Client: The target is a type II toxin-antitoxin system PemK/MazF family toxin from Paenibacillus: MRINTLHTEQTYRRGDLWLADLTGVTGSEQGGIRPAIILSNDIGNRFSPIVTIAIVSSQMGKKRLPTHVFLDAERYNLERDSIVLTEQLKTIDKWNLMRKLTSLDRHAMDEIEKALIVSLDIQLCAV

The starting nanobody, numbered sequentially like the target, is: EVQLQASGGGLVQPGGSLRLSCAASGITLSDYWTSWYRQAPGKQREVVATINEEGSAYYQDSVEGRFTISRDMAKNTVYLQMNSLKPEDTAVYFCNAFNDGYDPKSYWGQGTQVTVSS

The predicted pose of the binder on its target:
Amino acid sequence: MRINTLHTEQTYRRGDLWLADLTGVTGSEQGGIRPAIILSNDIGNRFSPIVTIAIVSSQMGKKRLPTHVFLDAERYNLERDSIVLTEQLKTIDKWNLMRKLTSLDRHAMDEIEKALIVSLDIQLCAV
Amino acid sequence: EVQLQASGGGLVQPGGSLRLSCAASGITLSDYWTSWYRQAPGKQREVVATINEEGSAYYQDSVEGRFTISRDMAKNTVYLQMNSLKPEDTAVYFCNAFNDGYDPKSYWGQGTQVTVSS
Repeated sequence: MRINTLHTEQTYRRGDLWLADLTGVTGSEQGGIRPAIILSNDIGNRFSPIVTIAIVSSQMGKKRLPTHVFLDAERYNLERDSIVLTEQLKTIDKWNLMRKLTSLDRHAMDEIEKALIVSLDIQLCAV
Repeated sequence: EVQLQASGGGLVQPGGSLRLSCAASGITLSDYWTSWYRQAPGKQREVVATINEEGSAYYQDSVEGRFTISRDMAKNTVYLQMNSLKPEDTAVYFCNAFNDGYDPKSYWGQGTQVTVSS
């Protein structure tokens, strides 16, 4: 049985950093526990059983890509400098969210949004 | 070859204690998020405790205060100290080591049975 805190006062906000259990997530039977940033909009975050996330990694030795966003450990009260991998997006059930770690500020979210534009090849046209 | 060998399960009365061990070979556990999962019959596997590369531990709400995850880096082993055991803790317990780089690696140990019965 999966434990989560969805029952009463738990809120899920765009820009929140969570520990997520990716075991059993679609396409990842071999996944485990890892940090992830909620990217879905707050209307969906409130009313849908699922959220969209980007993977966060502390593996710093890799080649940097324009889709990567650096998170300074001191600024965000993290134990290690980390990278948001905007090319690694997943949709997960809220039940897979174990614990909120922190919330990112507008600066980080602006950088993530720029990286998402690159990652998804978004062309900003009139809607 | 990577191996995670879990041990230490058994039958215990409610309120008792057990210590699970997961010895790793072929990897260095400090490079991984290491977790204990459990699965009761007919239920979905769930994480109960995890310890990250820096040694910070996180717990499922139902076990916080009763279970302690720890590791001994000299023995390349992760432990789960389970105190104040309840019948609902009855499950097969598995250890997992996960590294989420561009080529993520996930390793599972064989399960060890924990039975809490009055």

Consultant: Every structure and binding outcome here is a computed prediction, and none is measured.

Client: Is N99D+D100T expected to increase the binder's affinity for the target?

Consultant: No, a large decrease is expected. In CDR3, Asn99 only grazes target Gln59, but Asp100 forms a salt bridge with target Arg34 and hydrogen-bonds to Ser57. Threonine cannot supply that charge, which may be why this candidate has no reliable pose. The starting design remains the parent.

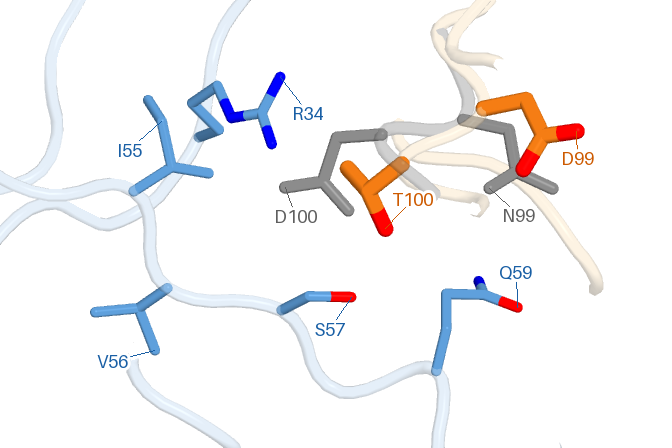
N99D+D100T on the parent's pose near target Arg34, Ser57 and Gln59, with old side chains gray, new ones orange and target residues blue. In every panel, a dashed line is a polar contact in that particular model; the description keeps to bonds found in a majority of the models.

Client: Is N52S+S56T likely to make the binder stickier?

Consultant: Yes, likely stickier. Both CDR2 positions hydrogen-bond to target Glu79 before and after, as hydroxyls suit a carboxylate. Elsewhere, the binder's Trp33 gains packing on target Arg34, while its Glu53 gains a salt bridge to Arg34 and packing on Arg80. The loop may sit better, though neither mutation can be credited alone. This becomes the parent.

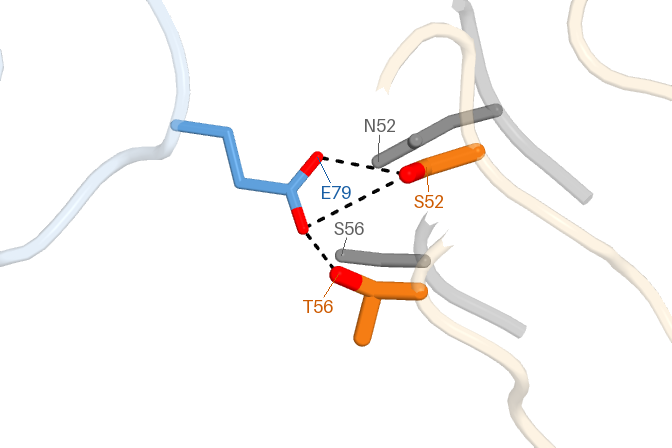
N52S+S56T beside target Glu79.

Client: Where does S30T+D100N land relative to the parent?

Consultant: Far below it, as predicted. Position 30, in CDR1, skims target Arg80 either way. Asn100 keeps the aspartate's contacts and adds hydrogen bonds to target Arg34, Val56 and Ser58, but binder Trp33 and Glu53 lose hold of Arg34. Extra hydrogen bonds may not compensate for removing a negative charge near that arginine.

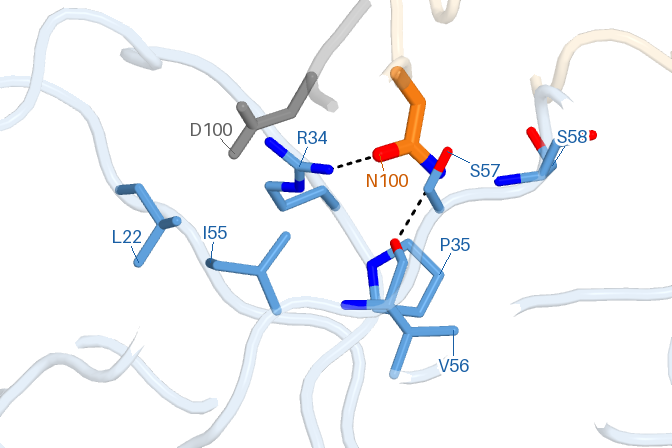
D100N among target Arg34, Val56, Ser57 and Ser58.

Client: Does F98Y+G101W bind more tightly or more loosely than the parent?

Consultant: Neither; it is predicted to bind about as well. In CDR3, Tyr98 keeps phenylalanine's packing along target Gly31 to Arg34, though not on Leu22. Trp101 gives up glycine's backbone hydrogen bond to target Gln88 and only brushes Arg34. Keeping a flat ring at 98 may preserve the fit. The parent stays.

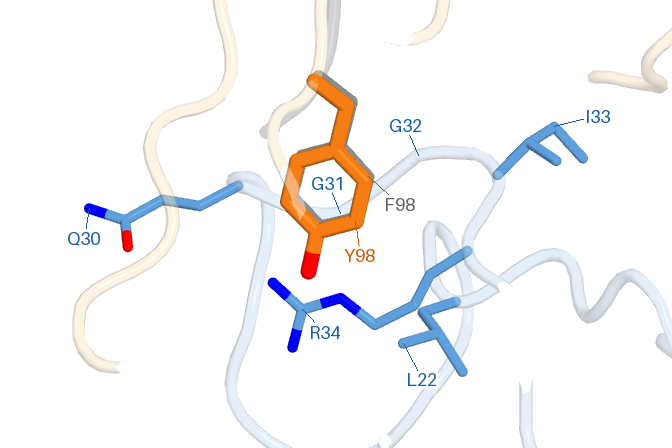
F98Y near target Leu22 and Gly31 to Arg34.

Client: Is N96T+G101S expected to raise affinity?

Consultant: No, a large drop is expected. Asn96 in CDR3 hydrogen-bonds to the backbone of target Gly31, which the shorter threonine may not reach. Ser101 exchanges the bond to target Gln88 for packing on Gln59. Binder Trp33 and Glu53 also let go of target Arg34, and binder Phe98 of Leu22.

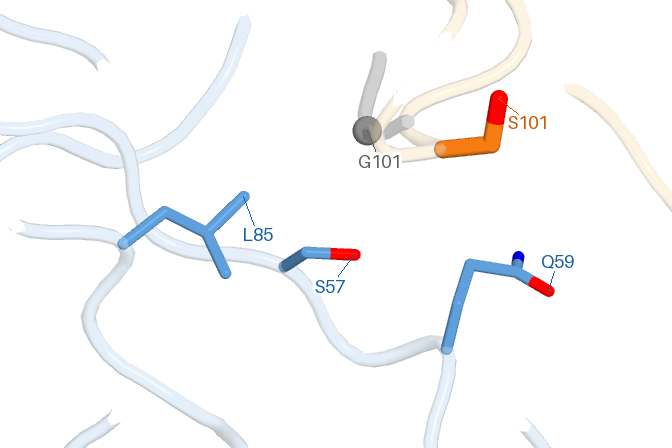
G101S near target Ser57, Gln59 and Leu85.

Client: Is N96R+F98M likely to make it stickier?

Consultant: No, likely much less sticky, and the pose changes. Arg96 loses the hydrogen bond and merely brushes target Glu29 and Gly31. Met98 retains only Gly31 from phenylalanine's broad footprint. Glycines leave the target's backbone exposed, and a ring probably covers it better than a flexible chain.

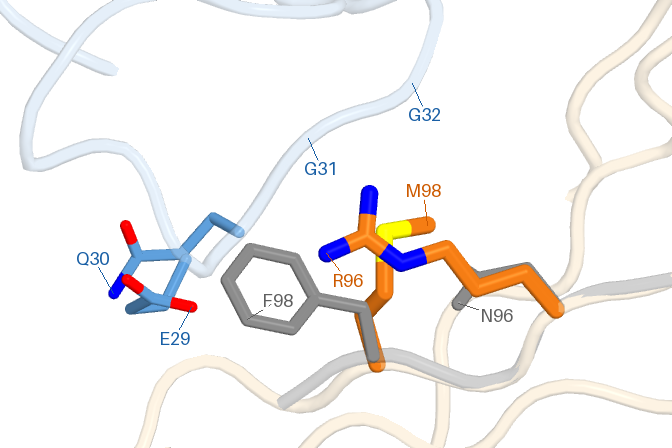
N96R+F98M near target Glu29 to Gly32, with the old binder laid onto the new pose.

Client: Where does Y58E+N99T land?

Consultant: Far below the parent in the predictions, with no dependable pose. Tyr58 in CDR2 rests against target Leu19, Arg99 and Leu101, and binder Asn99 hydrogen-bonds to target Gln59. Glutamate might suit the arginine, but is probably a poor partner for the leucines.

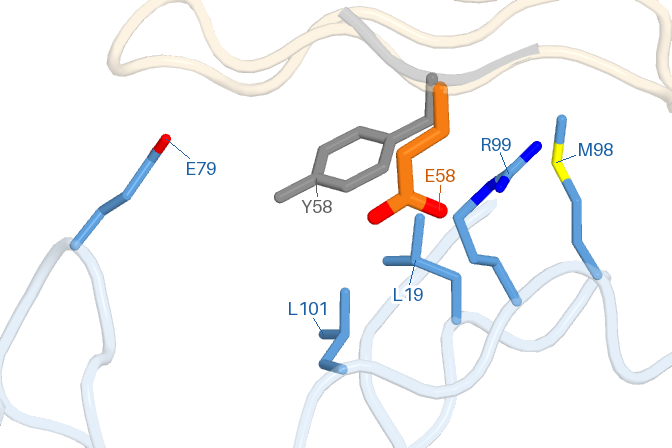
Y58E on the parent's pose near target Leu19, Arg99 and Leu101.

Client: Does S35I+Y59R bind more tightly or more loosely?

Consultant: Much more loosely, by prediction, and no convincing pose emerges. Ser35 in CDR1 has only a glancing contact with target Ile33, and Tyr59 in CDR2 bonds through its backbone to target Arg99. Isoleucine might crowd the interface, or arginine repel Arg99, but these contacts do not settle the cause.

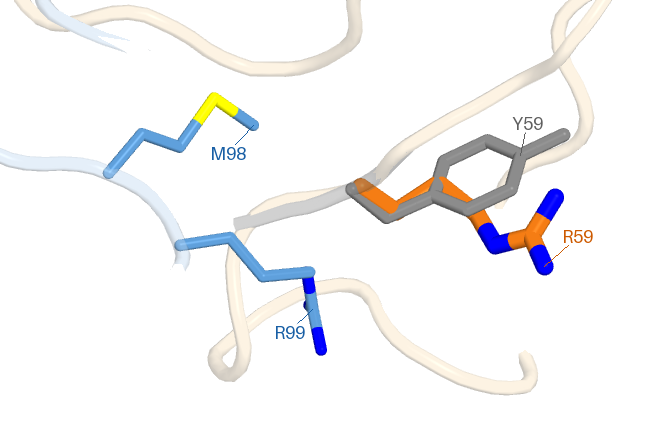
Y59R on the parent's pose beside target Met98 and Arg99.

Client: Is Y58M+N96H expected to improve affinity?

Consultant: No, a steep fall is expected, without a trustworthy pose. Methionine is hydrophobic but lacks tyrosine's flat face for target Leu19 and Leu101, while histidine may not reproduce asparagine's bond to target Gly31. Either could be responsible.

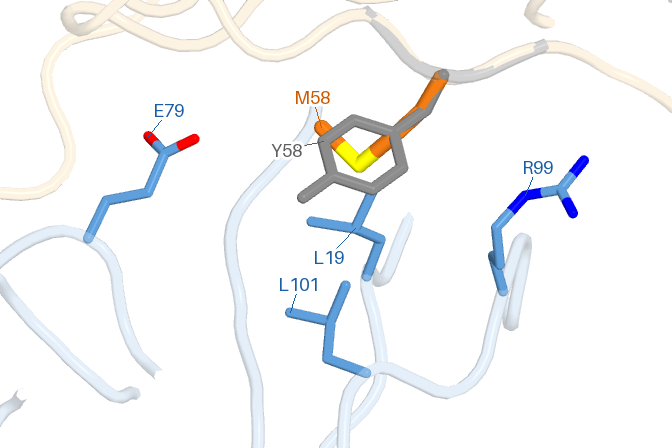
Y58M on the parent's pose near target Leu19, Arg99 and Leu101.

Client: Is E54D+D100N likely to be stickier?

Consultant: No, likely far less sticky, and the binder's placement is uncertain. Glu54 in CDR2 lies against target Glu79 and Arg80, forming a salt bridge with the latter. Aspartate keeps the charge but shortens the reach, while Asn100 again removes a charge near target Arg34.

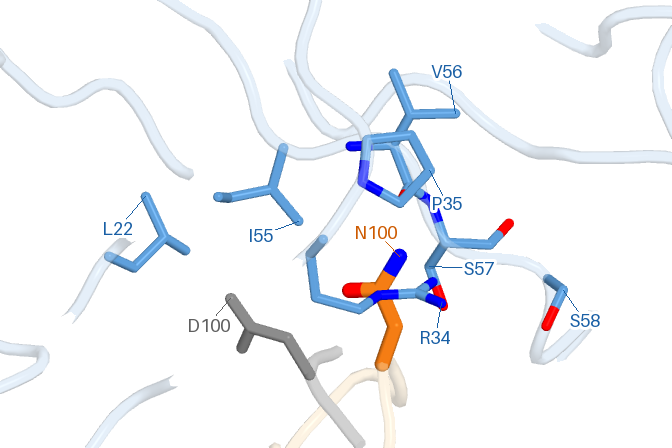
D100N on the parent's pose near target Arg34, Ser57 and Ser58.

Client: Where does N99D+K105T land?

Consultant: Above the parent, as predicted, so it becomes the new parent. Asp99 gives up the hydrogen bond to target Gln59 and grazes Arg34. Position 105, also in CDR3, makes no lasting contact either way. Binder Thr50, Asp100 and Gly101 gain contacts with target Met98, Ser58 and Arg34 respectively, while other bonds to Arg34, Gln88 and His68 disappear.

These trades do not clearly explain the gain; a more negative CDR3 may suit the basic target residues nearby. N99D's presence here also casts suspicion on D100T in the first candidate.

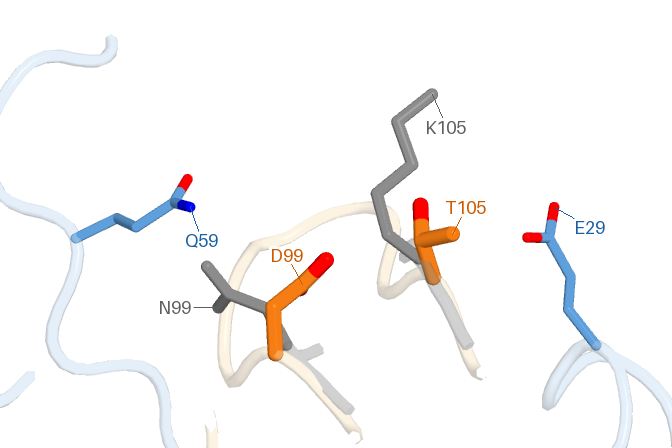
N99D+K105T near target Glu29 and Gln59.

Client: Does T50S+D100N bind more tightly or more loosely?

Consultant: Far more loosely, according to the prediction, with no reliable pose. Thr50 in CDR2 packs against target Ile33 and Met98, and serine lacks its methyl group. Asp100 now hydrogen-bonds to target Arg34, Ser57 and Ser58. Every candidate with Asn100 so far fares badly, which implicates that mutation without isolating it.

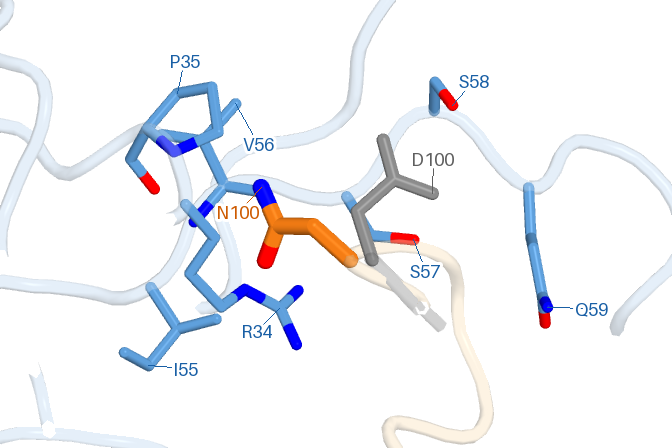
D100N on the parent's pose near target Arg34 and Val56 to Gln59.

Client: Is Y58N+T105S expected to increase affinity?

Consultant: No, a large decrease is expected, and the pose is unresolved. Thr105 has no stable contact to lose, so the likelier cause is putting a small, polar asparagine where tyrosine covers target Leu19 and Leu101.

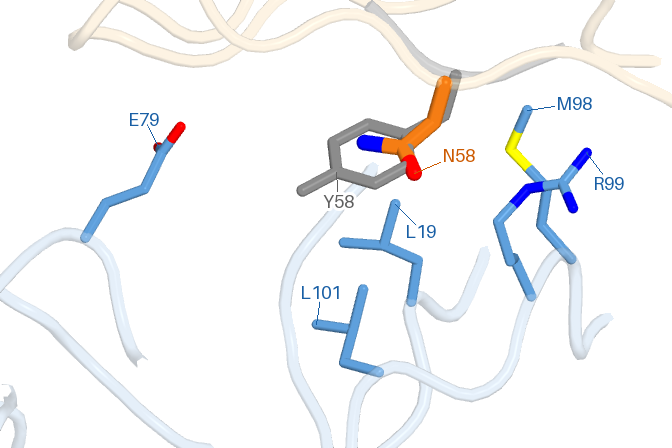
Y58N near target Leu19, Arg99 and Leu101.

Client: Is D100H+S106T likely to make it stickier?

Consultant: No, likely much less sticky, with no credible pose. Histidine brings bulk and no negative charge to aspartate's site by target Arg34 and Ser58. Ser106 in CDR3 touches target Gln30 and hydrogen-bonds to the Gly31 backbone; threonine keeps the hydroxyl, but its methyl may crowd that loop.

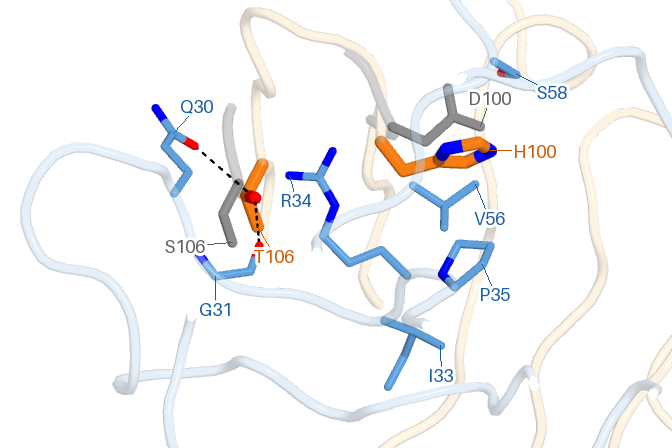
D100H+S106T near target Gln30, Gly31, Arg34 and Ser58.

Client: Where does T50Y+T105H land?

Consultant: Its predicted place is far below the parent. Tyr50 keeps target Ile33 but swaps Met98 for Leu19, and His105 still has no persistent contact. Binder Tyr58 loses target Leu101, and binder Tyr102 loses Ser57 and Gln59, suggesting that the large ring at 50 shifts the binder.

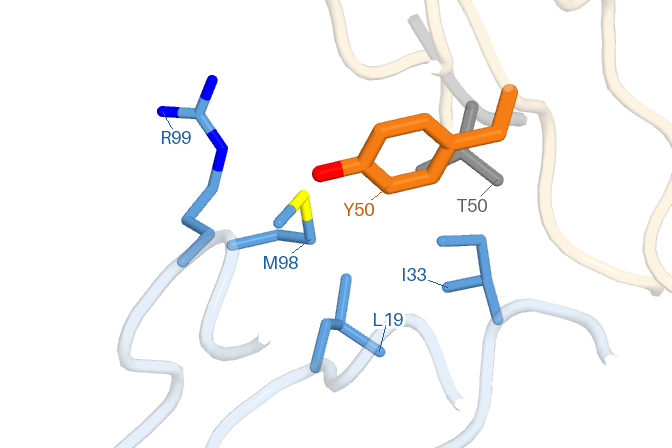
T50Y among target Leu19, Ile33 and Met98.

Client: Does E54K+Y102K bind more tightly or more loosely?

Consultant: More loosely, the prediction says. Lys54 still touches target Glu79 and Arg80 but loses the salt bridge. Tyr102 in CDR3 packs against target Ser57, Gln59, Lys62, His68 and Leu85; lysine keeps only His68 and the backbone bond to Gln88, adding a bond to the Lys63 backbone. New CDR2 contacts with target Asn4 and Leu6 apparently do not compensate.

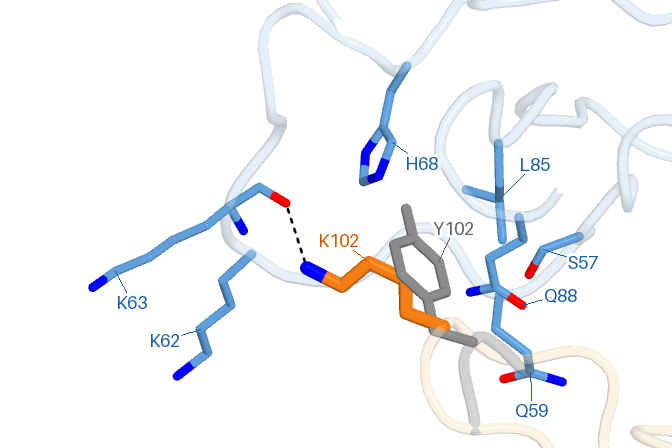
Y102K near target Lys62, Lys63, His68 and Leu85.

Client: Is T105W+S106L expected to raise affinity?

Consultant: No, a large loss is expected, with no dependable pose. Leucine lacks serine's hydroxyl for bonding to the target's Gly31 backbone, and tryptophan adds bulk where threonine makes no regular contact. Both may be too large beside this loop.

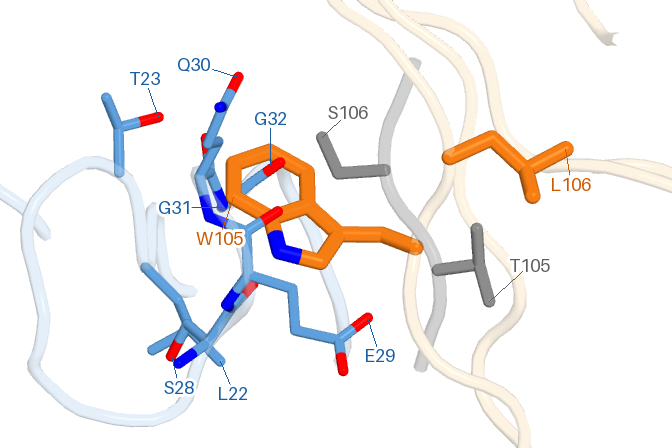
T105W+S106L on the parent's pose near target Glu29 to Gly32.

Client: Which design comes out best, and what does this target want?

Consultant: The best carries N52S+S56T+N99D+K105T. It is predicted to bind far better than the start, with moderate confidence in its interface: EVQLQASGGGLVQPGGSLRLSCAASGITLSDYWTSWYRQAPGKQREVVATISEEGTAYYQDSVEGRFTISRDMAKNTVYLQMNSLKPEDTAVYFCNAFDDGYDPTSYWGQGTQVTVSS

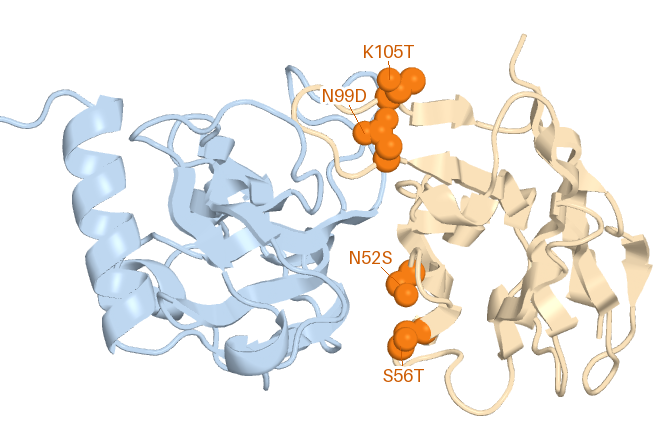
The final complex, with the target pale blue, the binder pale orange and the mutated side chains as orange spheres.

The predictions favor aromatic rings at binder 58, over target Leu19 and Leu101; at 98, along target Gly31 to Arg34; and at 102, against target His68 and Leu85. Binder Trp33, Val47 and a compact Thr50 cover target Ile33, while binder Tyr37 bonds to target Asp21 and Thr23, though only Thr50 among these is varied.

On the polar side, they favor hydroxyls at binder 52 and 56 for target Glu79, glutamates at 53 and 54 for target Arg80, and Asp100 by target Arg34 and Ser58. Binder Asn96 and Ser106 appear worth keeping near target Gly31, as does the Asp99 and Thr105 pair.

They disfavor replacing Asp100, removing those rings, adding bulk at 50 or 106, and adding positive charge near the target's basic residues. Because the mutations all come in pairs, each single-position preference is an inference.